Interviewer: The target is a glycoside hydrolase family 13 N-terminal domain-containing protein from Actinomycetes, possibly just one domain of it: MSDTRPGDPYLLGATWDGQGTNFAVYSSAGAYGGEVVLYLFDDNGRETRVPLAVDCDIWHARVPDVGPGQRYGFRASGPYD

The starting binder is an antibody Fv: VH: QVQLQESGPGLVAPSQSLSITCTVSGFSETYHSVNWVRQPPGKGLEWLGMINYYGYTSYNSALKSRLSISKDNSKSQVFLKMNSLHTDDTARYYCARSNYYPFAYWGQGTTLTVSS VL: DIVLTQSPASLSASVGETVTITCRASGNVYYLLAWYQQKQGKSPQLLVYSISNLADGVPSRFSGSGSGTQYSLKINSLQPEDFGSYYCQHADDYDRTFGGGTKLEIK

Computed backbone of the complex, before any changes:
Amino acid sequence: MSDTRPGDPYLLGATWDGQGTNFAVYSSAGAYGGEVVLYLFDDNGRETRVPLAVDCDIWHARVPDVGPGQRYGFRASGPYD
Amino acid sequence: QVQLQESGPGLVAPSQSLSITCTVSGFSETYHSVNWVRQPPGKGLEWLGMINYYGYTSYNSALKSRLSISKDNSKSQVFLKMNSLHTDDTARYYCARSNYYPFAYWGQGTTLTVSS
Amino acid sequence: DIVLTQSPASLSASVGETVTITCRASGNVYYLLAWYQQKQGKSPQLLVYSISNLADGVPSRFSGSGSGTQYSLKINSLQPEDFGSYYCQHADDYDRTFGGGTKLEIK
Repeated sequence: MSDTRPGDPYLLGATWDGQGTNFAVYSSAGAYGGEVVLYLFDDNGRETRVPLAVDCDIWHARVPDVGPGQRYGFRASGPYD
Repeated sequence: QVQLQESGPGLVAPSQSLSITCTVSGFSETYHSVNWVRQPPGKGLEWLGMINYYGYTSYNSALKSRLSISKDNSKSQVFLKMNSLHTDDTARYYCARSNYYPFAYWGQGTTLTVSS
Repeated sequence: DIVLTQSPASLSASVGETVTITCRASGNVYYLLAWYQQKQGKSPQLLVYSISNLADGVPSRFSGSGSGTQYSLKINSLQPEDFGSYYCQHADDYDRTFGGGTKLEIK
């Protein structure tokens, strides 16, 4: 896939430290050829896609300059969408 | 719609301090940061620093000792202060809003000339 | 402390030509690479983020690509409004860095 900045897969959920946010979420989508993508939404509903790394079904990334008050979501993509 | 506008002194003498204001209009409850970028005449873009939604700051390491960024949320303003000005600091100064990292919204910039 | 080296520094081309601008990173940028367009006398505008995602409103004749330390912005079928300067940019937790820029001029 792409060179995603890896997060800490042991910090499940969204963990902010003042400079950025660790995201980690469990999904078996990879076993079915899918992937999980983090989406960030602005005030106008624009989407920014953030690719995730995966380790043992935990999808994760370190995302700079994202903190509390950021609207976000995860979407699995692939055969089972 | 988010708009940014810079205002500053235009002309400042060497060794003095700069203060530029970025006024942000358009309502936003979404997390975002404000960045400062400068561009000397005929040259490229240089990131100076940023202040995030909660007031955390980061600075260009080469300029950090001379820079201070602050904000006043009640006025929707972000301030850039730079001390010990040199003629090399002559540039157009921009503020830009970011979320994640790309700068999606830019002000028109304000020109600073540092001259005796 | 990533350094971005753009090439060429300047480029002349005609309307209708296809051009490619490159950005070489001194280390891993982890998909945190964007491209900006700056027309003469105007503010920069975001074109591409996360290497290849077009910002809203950007024509499909623009495309970004790359991996590792080599990244490119390709402009198919140049239009008169495409002439200007182009900058790549990367980010990490504490820093943002622009490339030196590429000036695209009409031939």

Where does it sit?

Designer: In the model, the heavy chain covers the target's Asp43 and the stretch from Val63 to Gln70, while the light chain reaches the N-terminal loop, Arg46 and Arg62. Structures and outcomes here are all computed, with no assay behind them. Antibody residues carry H: or L: and are numbered sequentially along each chain; unprefixed residues belong to the target. Each mutant is built on the running best and compared with it.

Interviewer: What's the predicted binding outcome of H:S33V?

Designer: A reduction. H:Ser33, in CDR-H1, hydrogen-bonds to Asp65, and the mutant has no reliable placement on the target. Valine probably offers that carboxylate a greasy surface where it had a hydroxyl partner.

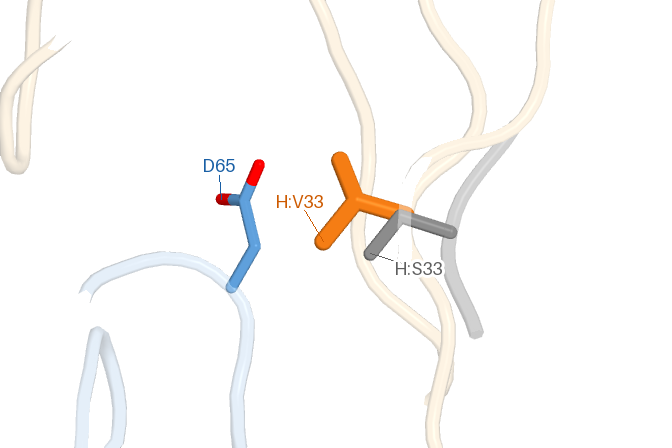
H:S33V beside Asp65, with the old side chain gray, the new one orange and target residues blue. Dashes in these pictures mark polar contacts in a single prediction; some don't hold up in repeat predictions, and the text doesn't count them.

Interviewer: Good or bad for predicted binding: H:R97K with L:L32N?

Designer: Very bad. H:Arg97 in CDR-H3 grazes Asp43, and L:Leu32 in CDR-L1 rests against Pro64. With both changed, the model cannot settle on a complex. Asparagine may suit the proline ring poorly, but lysine's different reach could matter too.

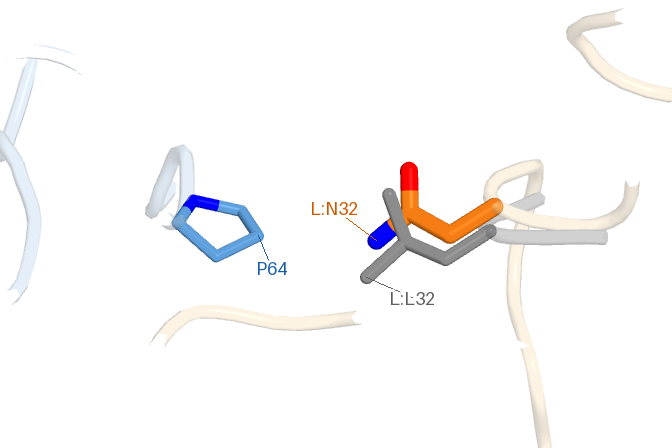
L:L32N near Pro64, with the mutant overlaid on the earlier pose.

Interviewer: Is predicted binding diminished in the H:S98N mutant?

Designer: Yes, diminished. H:Ser98 in CDR-H3 hydrogen-bonds to Asp65, while the mutant's position is uncertain. Asparagine can also donate hydrogen bonds, so its extra bulk is the likelier problem.

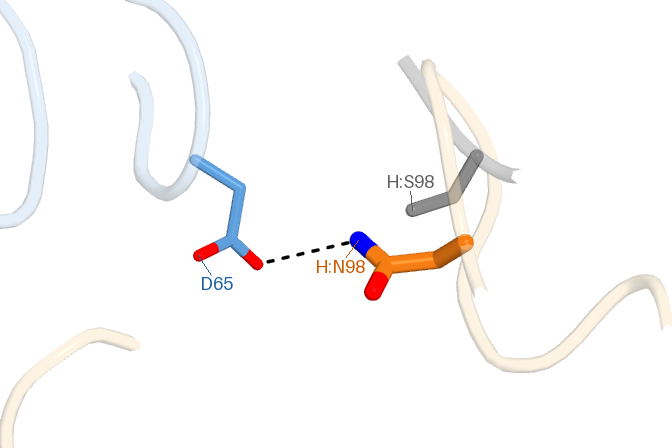
H:S98N beside Asp65.

Interviewer: Is complex formation predicted to be favoured or disfavoured by H:Y56I?

Designer: Favoured. H:Tyr56 in CDR-H2 lies against Gly18. Isoleucine keeps that contact and also meets Trp16, so a compact hydrophobic side chain seems to fit this patch better. This becomes the running best.

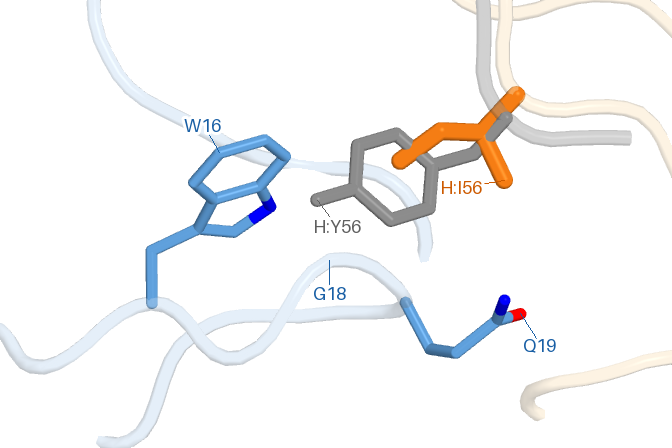
H:Y56I with Trp16, Gly18 and Gln19.

Interviewer: Is predicted binding preserved, improved or reduced following H:F27P with H:Y53F?

Designer: Improved, and both carry forward. Proline in CDR-H1 touches Asp43 as phenylalanine does, and H:Phe53 in CDR-H2 skims Pro68 much like the tyrosine. Elsewhere, H:Tyr31 gains contact with Gly69, H:Ala104 with Arg46, and H:Tyr105 with Asp42. Hydrogen bonds from H:Ser28 to Asp43 and H:Ser98 to Asp65 drop out, as does H:Ile56's contact with Trp16. The interface may be settling differently, but neither mutation can take the credit alone.

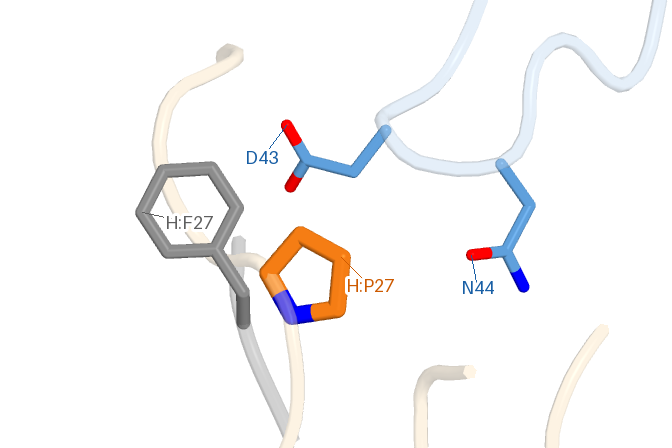
H:F27P with Asp43 and Asn44.

Interviewer: Is L:Y30G a predicted upgrade over the running best?

Designer: No, it's a large downgrade. L:Tyr30 in CDR-L1 lies along Asp3, Thr4, Arg5 and Pro6, and the glycine mutant finds no convincing pose. Removing the ring probably takes away a platform for the target's N-terminal loop, and glycine may also loosen the CDR.

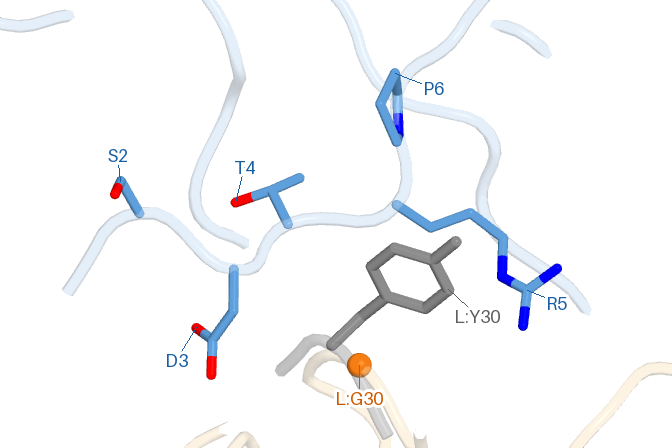
L:Y30G beside the target segment from Ser2 to Pro6.

Interviewer: What's the predicted binding outcome of H:Y31H?

Designer: A large reduction. H:Tyr31 in CDR-H1 hydrogen-bonds to Asp65, nestles against the loop running from there to Gln70, and pairs its backbone with Gly69. With histidine, the docking becomes unreliable. The smaller ring probably cannot both fill that space and reach Asp65.

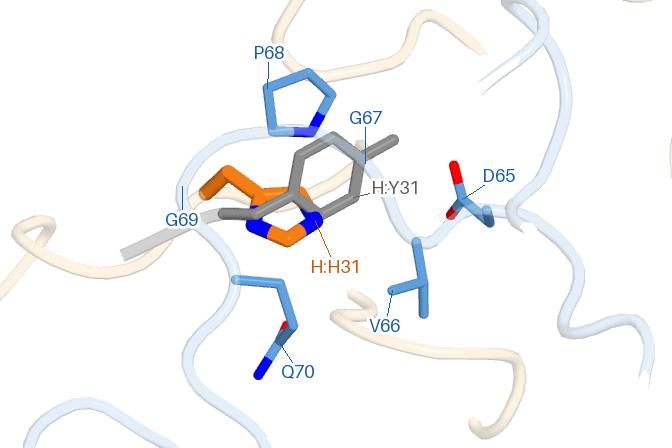
H:Y31H with the target loop from Asp65 to Gln70.

Interviewer: Good or bad for predicted binding: H:Y100H?

Designer: Good, and it joins the running best. H:Tyr100 in CDR-H3 contacts Leu40, Thr48, Val50, Val63 and Pro64, with a backbone hydrogen bond to Asp65. Histidine keeps Leu40, Val63 and Pro64, adds Val66, and hydrogen-bonds to the backbone of Pro64 instead. H:Asn99 also picks up Asp42 and L:Tyr31 picks up Val50, though L:Tyr30 lets go of Pro6. A smaller polar ring seems to suit this hydrophobic patch because it can also satisfy the backbone there.

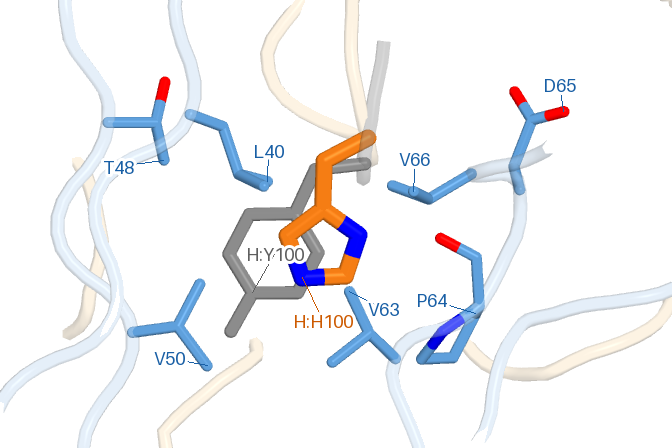
H:Y100H among Leu40, Thr48, Val50 and Val63 through Val66.

Interviewer: Is predicted binding diminished in the mutant combining H:T30N, H:N52L and H:R97Y?

Designer: Yes, greatly. In the running best, H:Thr30 in CDR-H1 hydrogen-bonds to Asp43 and touches Arg71, and H:Arg97 forms a salt bridge with Asp43. H:Asn52 in CDR-H2 only brushes Trp16, Gly18 and Asp65. The mutant yields no dependable complex. Changing partners of Asp43 is a plausible cause, but the mutations cannot be judged separately.

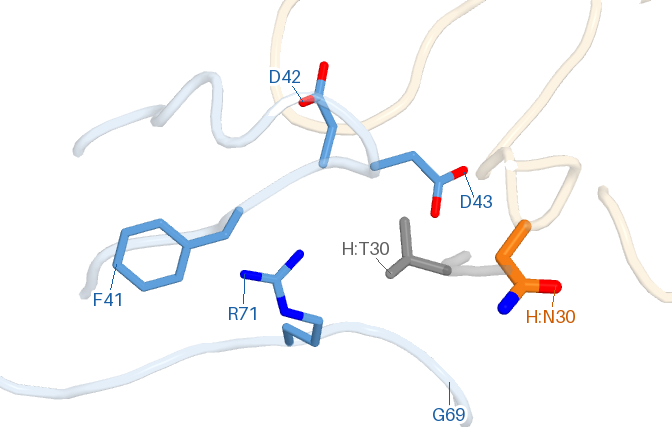
H:T30N near Asp42, Asp43 and Arg71, with the mutant overlaid on the earlier pose.

Interviewer: Is complex formation predicted to be favoured or disfavoured by L:Y31F with L:Y94R?

Designer: Disfavoured. L:Tyr31 in CDR-L1 pairs its backbone with Asp3 and leans on Val50 and Pro51. Phenylalanine touches Asp3, Thr4 and Pro51, but loses that hydrogen bond and Val50. In CDR-L3, L:Tyr94 rests against Gln19, which arginine hardly reaches. L:Tyr30 also loses Thr4, and new contacts from L:Asn53 to Arg49 and L:Asp93 to Gln19 apparently don't compensate.

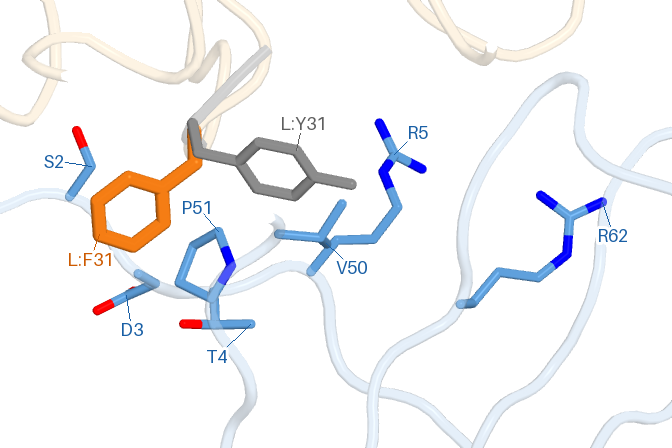
L:Y31F with Asp3, Thr4, Val50 and Pro51.

Interviewer: Is predicted binding preserved, improved or reduced following L:Y31F alone?

Designer: Reduced, so this mutation is costly by itself. Phenylalanine touches Thr4 and Pro51, again without Val50 or the bond to Asp3. That bond comes from the backbone, so the missing hydroxyl presumably acts indirectly, by changing how the residue sits.

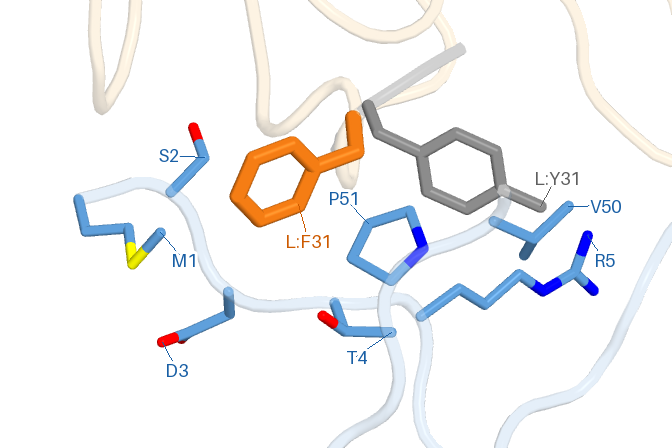
L:Y31F with the target's N-terminal residues, Val50 and Pro51.

Interviewer: Is L:Y49F a predicted upgrade over the running best?

Designer: No, it's a sideways move, and the running best stays. The framework residue L:Tyr49 hydrogen-bonds to the backbone of Glu47 and contacts Thr48. Phenylalanine only grazes them, which suggests those interactions contribute little.

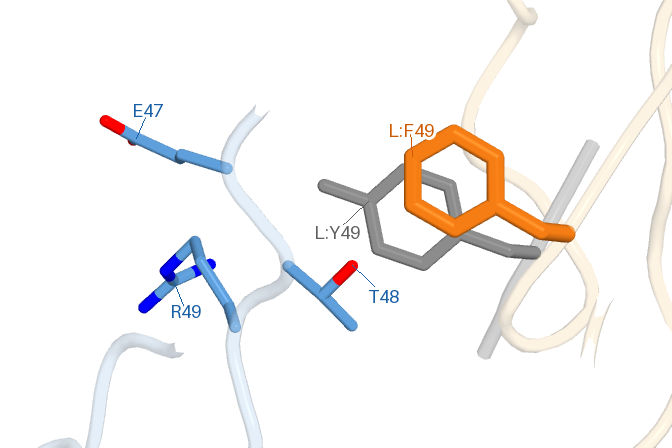
L:Y49F beside Glu47, Thr48 and Arg49.

Interviewer: What's the predicted binding outcome of H:S28I, L:S50A and L:D93R together?

Designer: A large reduction. H:Ser28 in CDR-H1 has a backbone hydrogen bond to Asp43, L:Ser50 in CDR-L2 bonds to the backbone of Arg49, and L:Asp93 in CDR-L3 forms salt bridges with Arg5 and Arg62. The model cannot place the mutant with confidence. Putting a positive charge beside those arginines is the obvious suspect, though the other mutations may contribute.

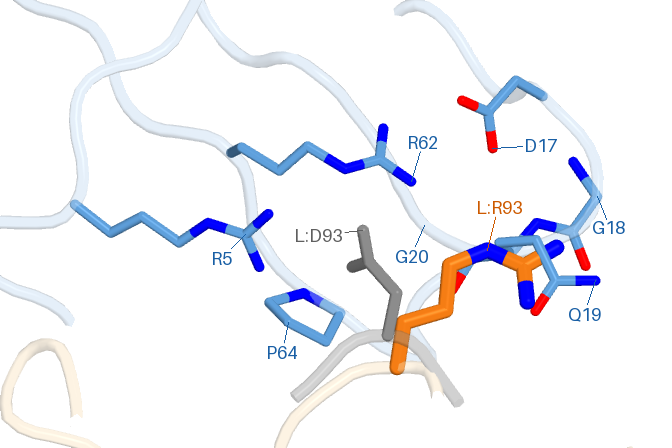
L:D93R near Arg5, Gln19 and Arg62, with the mutant overlaid on the earlier pose.

Interviewer: Good or bad for predicted binding: H:Y31D with H:H100F?

Designer: Very bad. H:Asp31 touches Gly67 and Gly69 and bonds to the backbone of Gly69 and Gln70, but loses tyrosine's hold on Asp65 and Val66. H:Phe100 keeps hydrophobic contacts but cannot make histidine's hydrogen bond to Pro64. CDR-H1 also loses contacts with Asp43. H:Ser98 regains Asp65, and salt bridges form from L:Asp56 to Arg46 and L:Asp92 to Arg5, evidently not enough. Either mutation could be responsible.

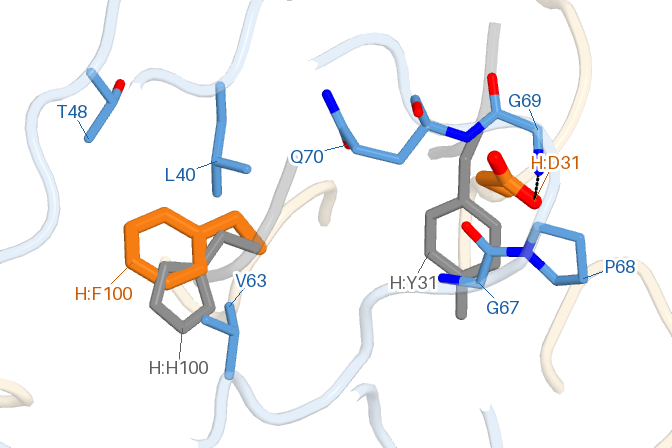
H:H100F and H:Y31D with Leu40, Thr48, Val63 and Gly67 through Gln70.

Interviewer: Is predicted binding diminished in the mutant combining H:Y105N, L:Y49L and L:A55Y?

Designer: No, it is enhanced, and all of them carry forward. H:Tyr105 in CDR-H3 hydrogen-bonds to Asp42 and Asn44, whereas asparagine makes no lasting contact. L:Leu49 gives up the bond to Glu47 and just brushes Arg46 and Thr48, and H:Thr30 loses Arg71. In CDR-L2, though, L:Tyr55 lies against Arg46, which alanine scarcely reaches, and L:Asp56 gains a salt bridge to it. An aromatic ring and a carboxylate suit arginine well, which may explain the gain, although no mutant isolates L:A55Y.

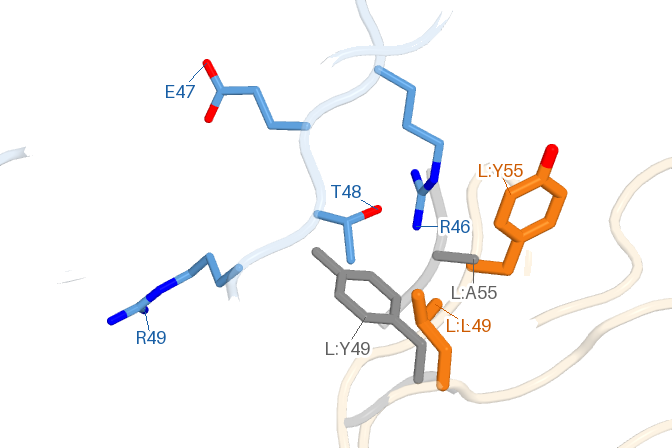
L:Y49L and L:A55Y with Arg46 through Arg49.

Interviewer: Is complex formation predicted to be favoured or disfavoured by L:Y30L?

Designer: Strongly disfavoured. L:Tyr30 contacts Thr4 and Arg5, and leucine keeps only Arg5. L:Tyr31 also loses its backbone bond to Asp3, L:Leu32 loses Pro64, and H:Ile56 loses Trp16, a contact it had regained. Taken with the glycine mutant, this suggests the broad ring helps seat its neighbours, and hydrophobicity alone is insufficient.

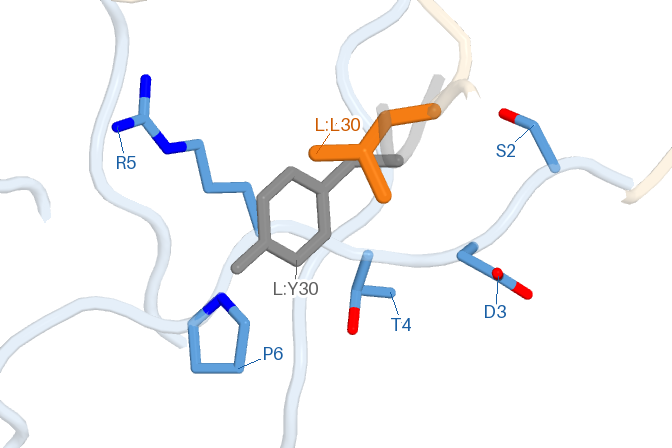
L:Y30L beside the target segment from Ser2 to Pro6.

Interviewer: Is predicted binding preserved, improved or reduced following H:F53Y with H:S98R?

Designer: Sharply reduced. H:Phe53 and H:Ser98 make only glancing contact with Pro68 and Asp65 respectively, yet the mutant has no trustworthy pose. Tyrosine at H:53 is the starting residue, so arginine is the likelier cause. Its charge should suit Asp65, but as with asparagine, there may be too little room.

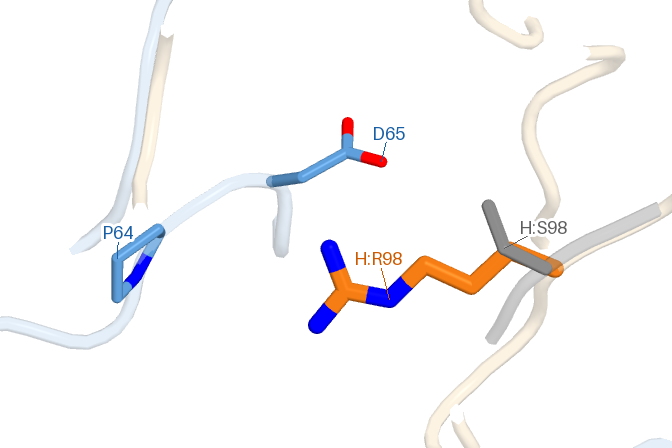
H:S98R near Pro64 and Asp65, with the mutant overlaid on the earlier pose.

Interviewer: Which design comes out best overall?

Designer: The one carrying H:F27P, H:Y53F, H:Y56I, H:Y100H, H:Y105N, L:Y49L and L:A55Y. Its modelled interface is confident, and it is predicted to bind far better than the start: VH: QVQLQESGPGLVAPSQSLSITCTVSGPSETYHSVNWVRQPPGKGLEWLGMINFYGITSYNSALKSRLSISKDNSKSQVFLKMNSLHTDDTARYYCARSNHYPFANWGQGTTLTVSS VL: DIVLTQSPASLSASVGETVTITCRASGNVYYLLAWYQQKQGKSPQLLVLSISNLYDGVPSRFSGSGSGTQYSLKINSLQPEDFGSYYCQHADDYDRTFGGGTKLEIK

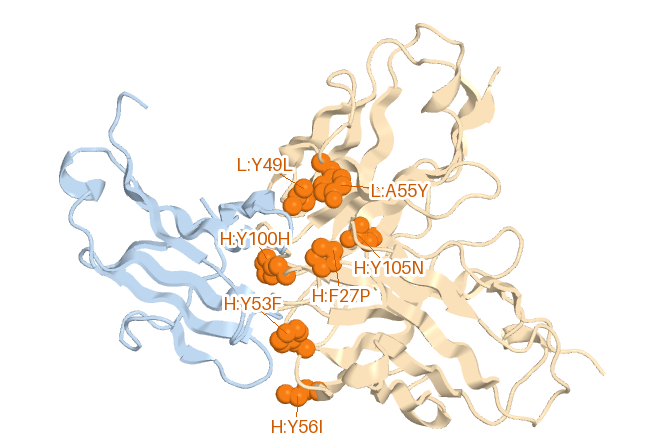
The whole final complex, with the target pale blue, the binder pale orange and side chains that differ from the start as orange spheres.

Interviewer: So what does this target want from a binder?

Designer: The predictions favour surrounding Asp65 with a hydroxyl at H:33, tyrosine at H:31 and a salt bridge from L:Arg96, while keeping H:98 small. They favour histidine at H:100, against Leu40 and Val63 through Val66, and a compact hydrophobic residue at H:56, by Trp16. The target's N-terminal loop prefers tyrosines at both L:30 and L:31.

With less certainty, since the evidence comes from combined mutations, they favour H:Thr30 and H:Arg97 at Asp43, L:Leu32 at Pro64, an acid at L:93 facing Arg5 and Arg62, and L:Tyr55 with L:Asp56 at Arg46. L:49 appears tolerant.

The changes to avoid are shrinking the tyrosines at H:31 and L:30, removing the hydroxyl at H:33 or L:31, crowding Asp65 from H:98, and probably placing positive charge beside Arg5 and Arg62.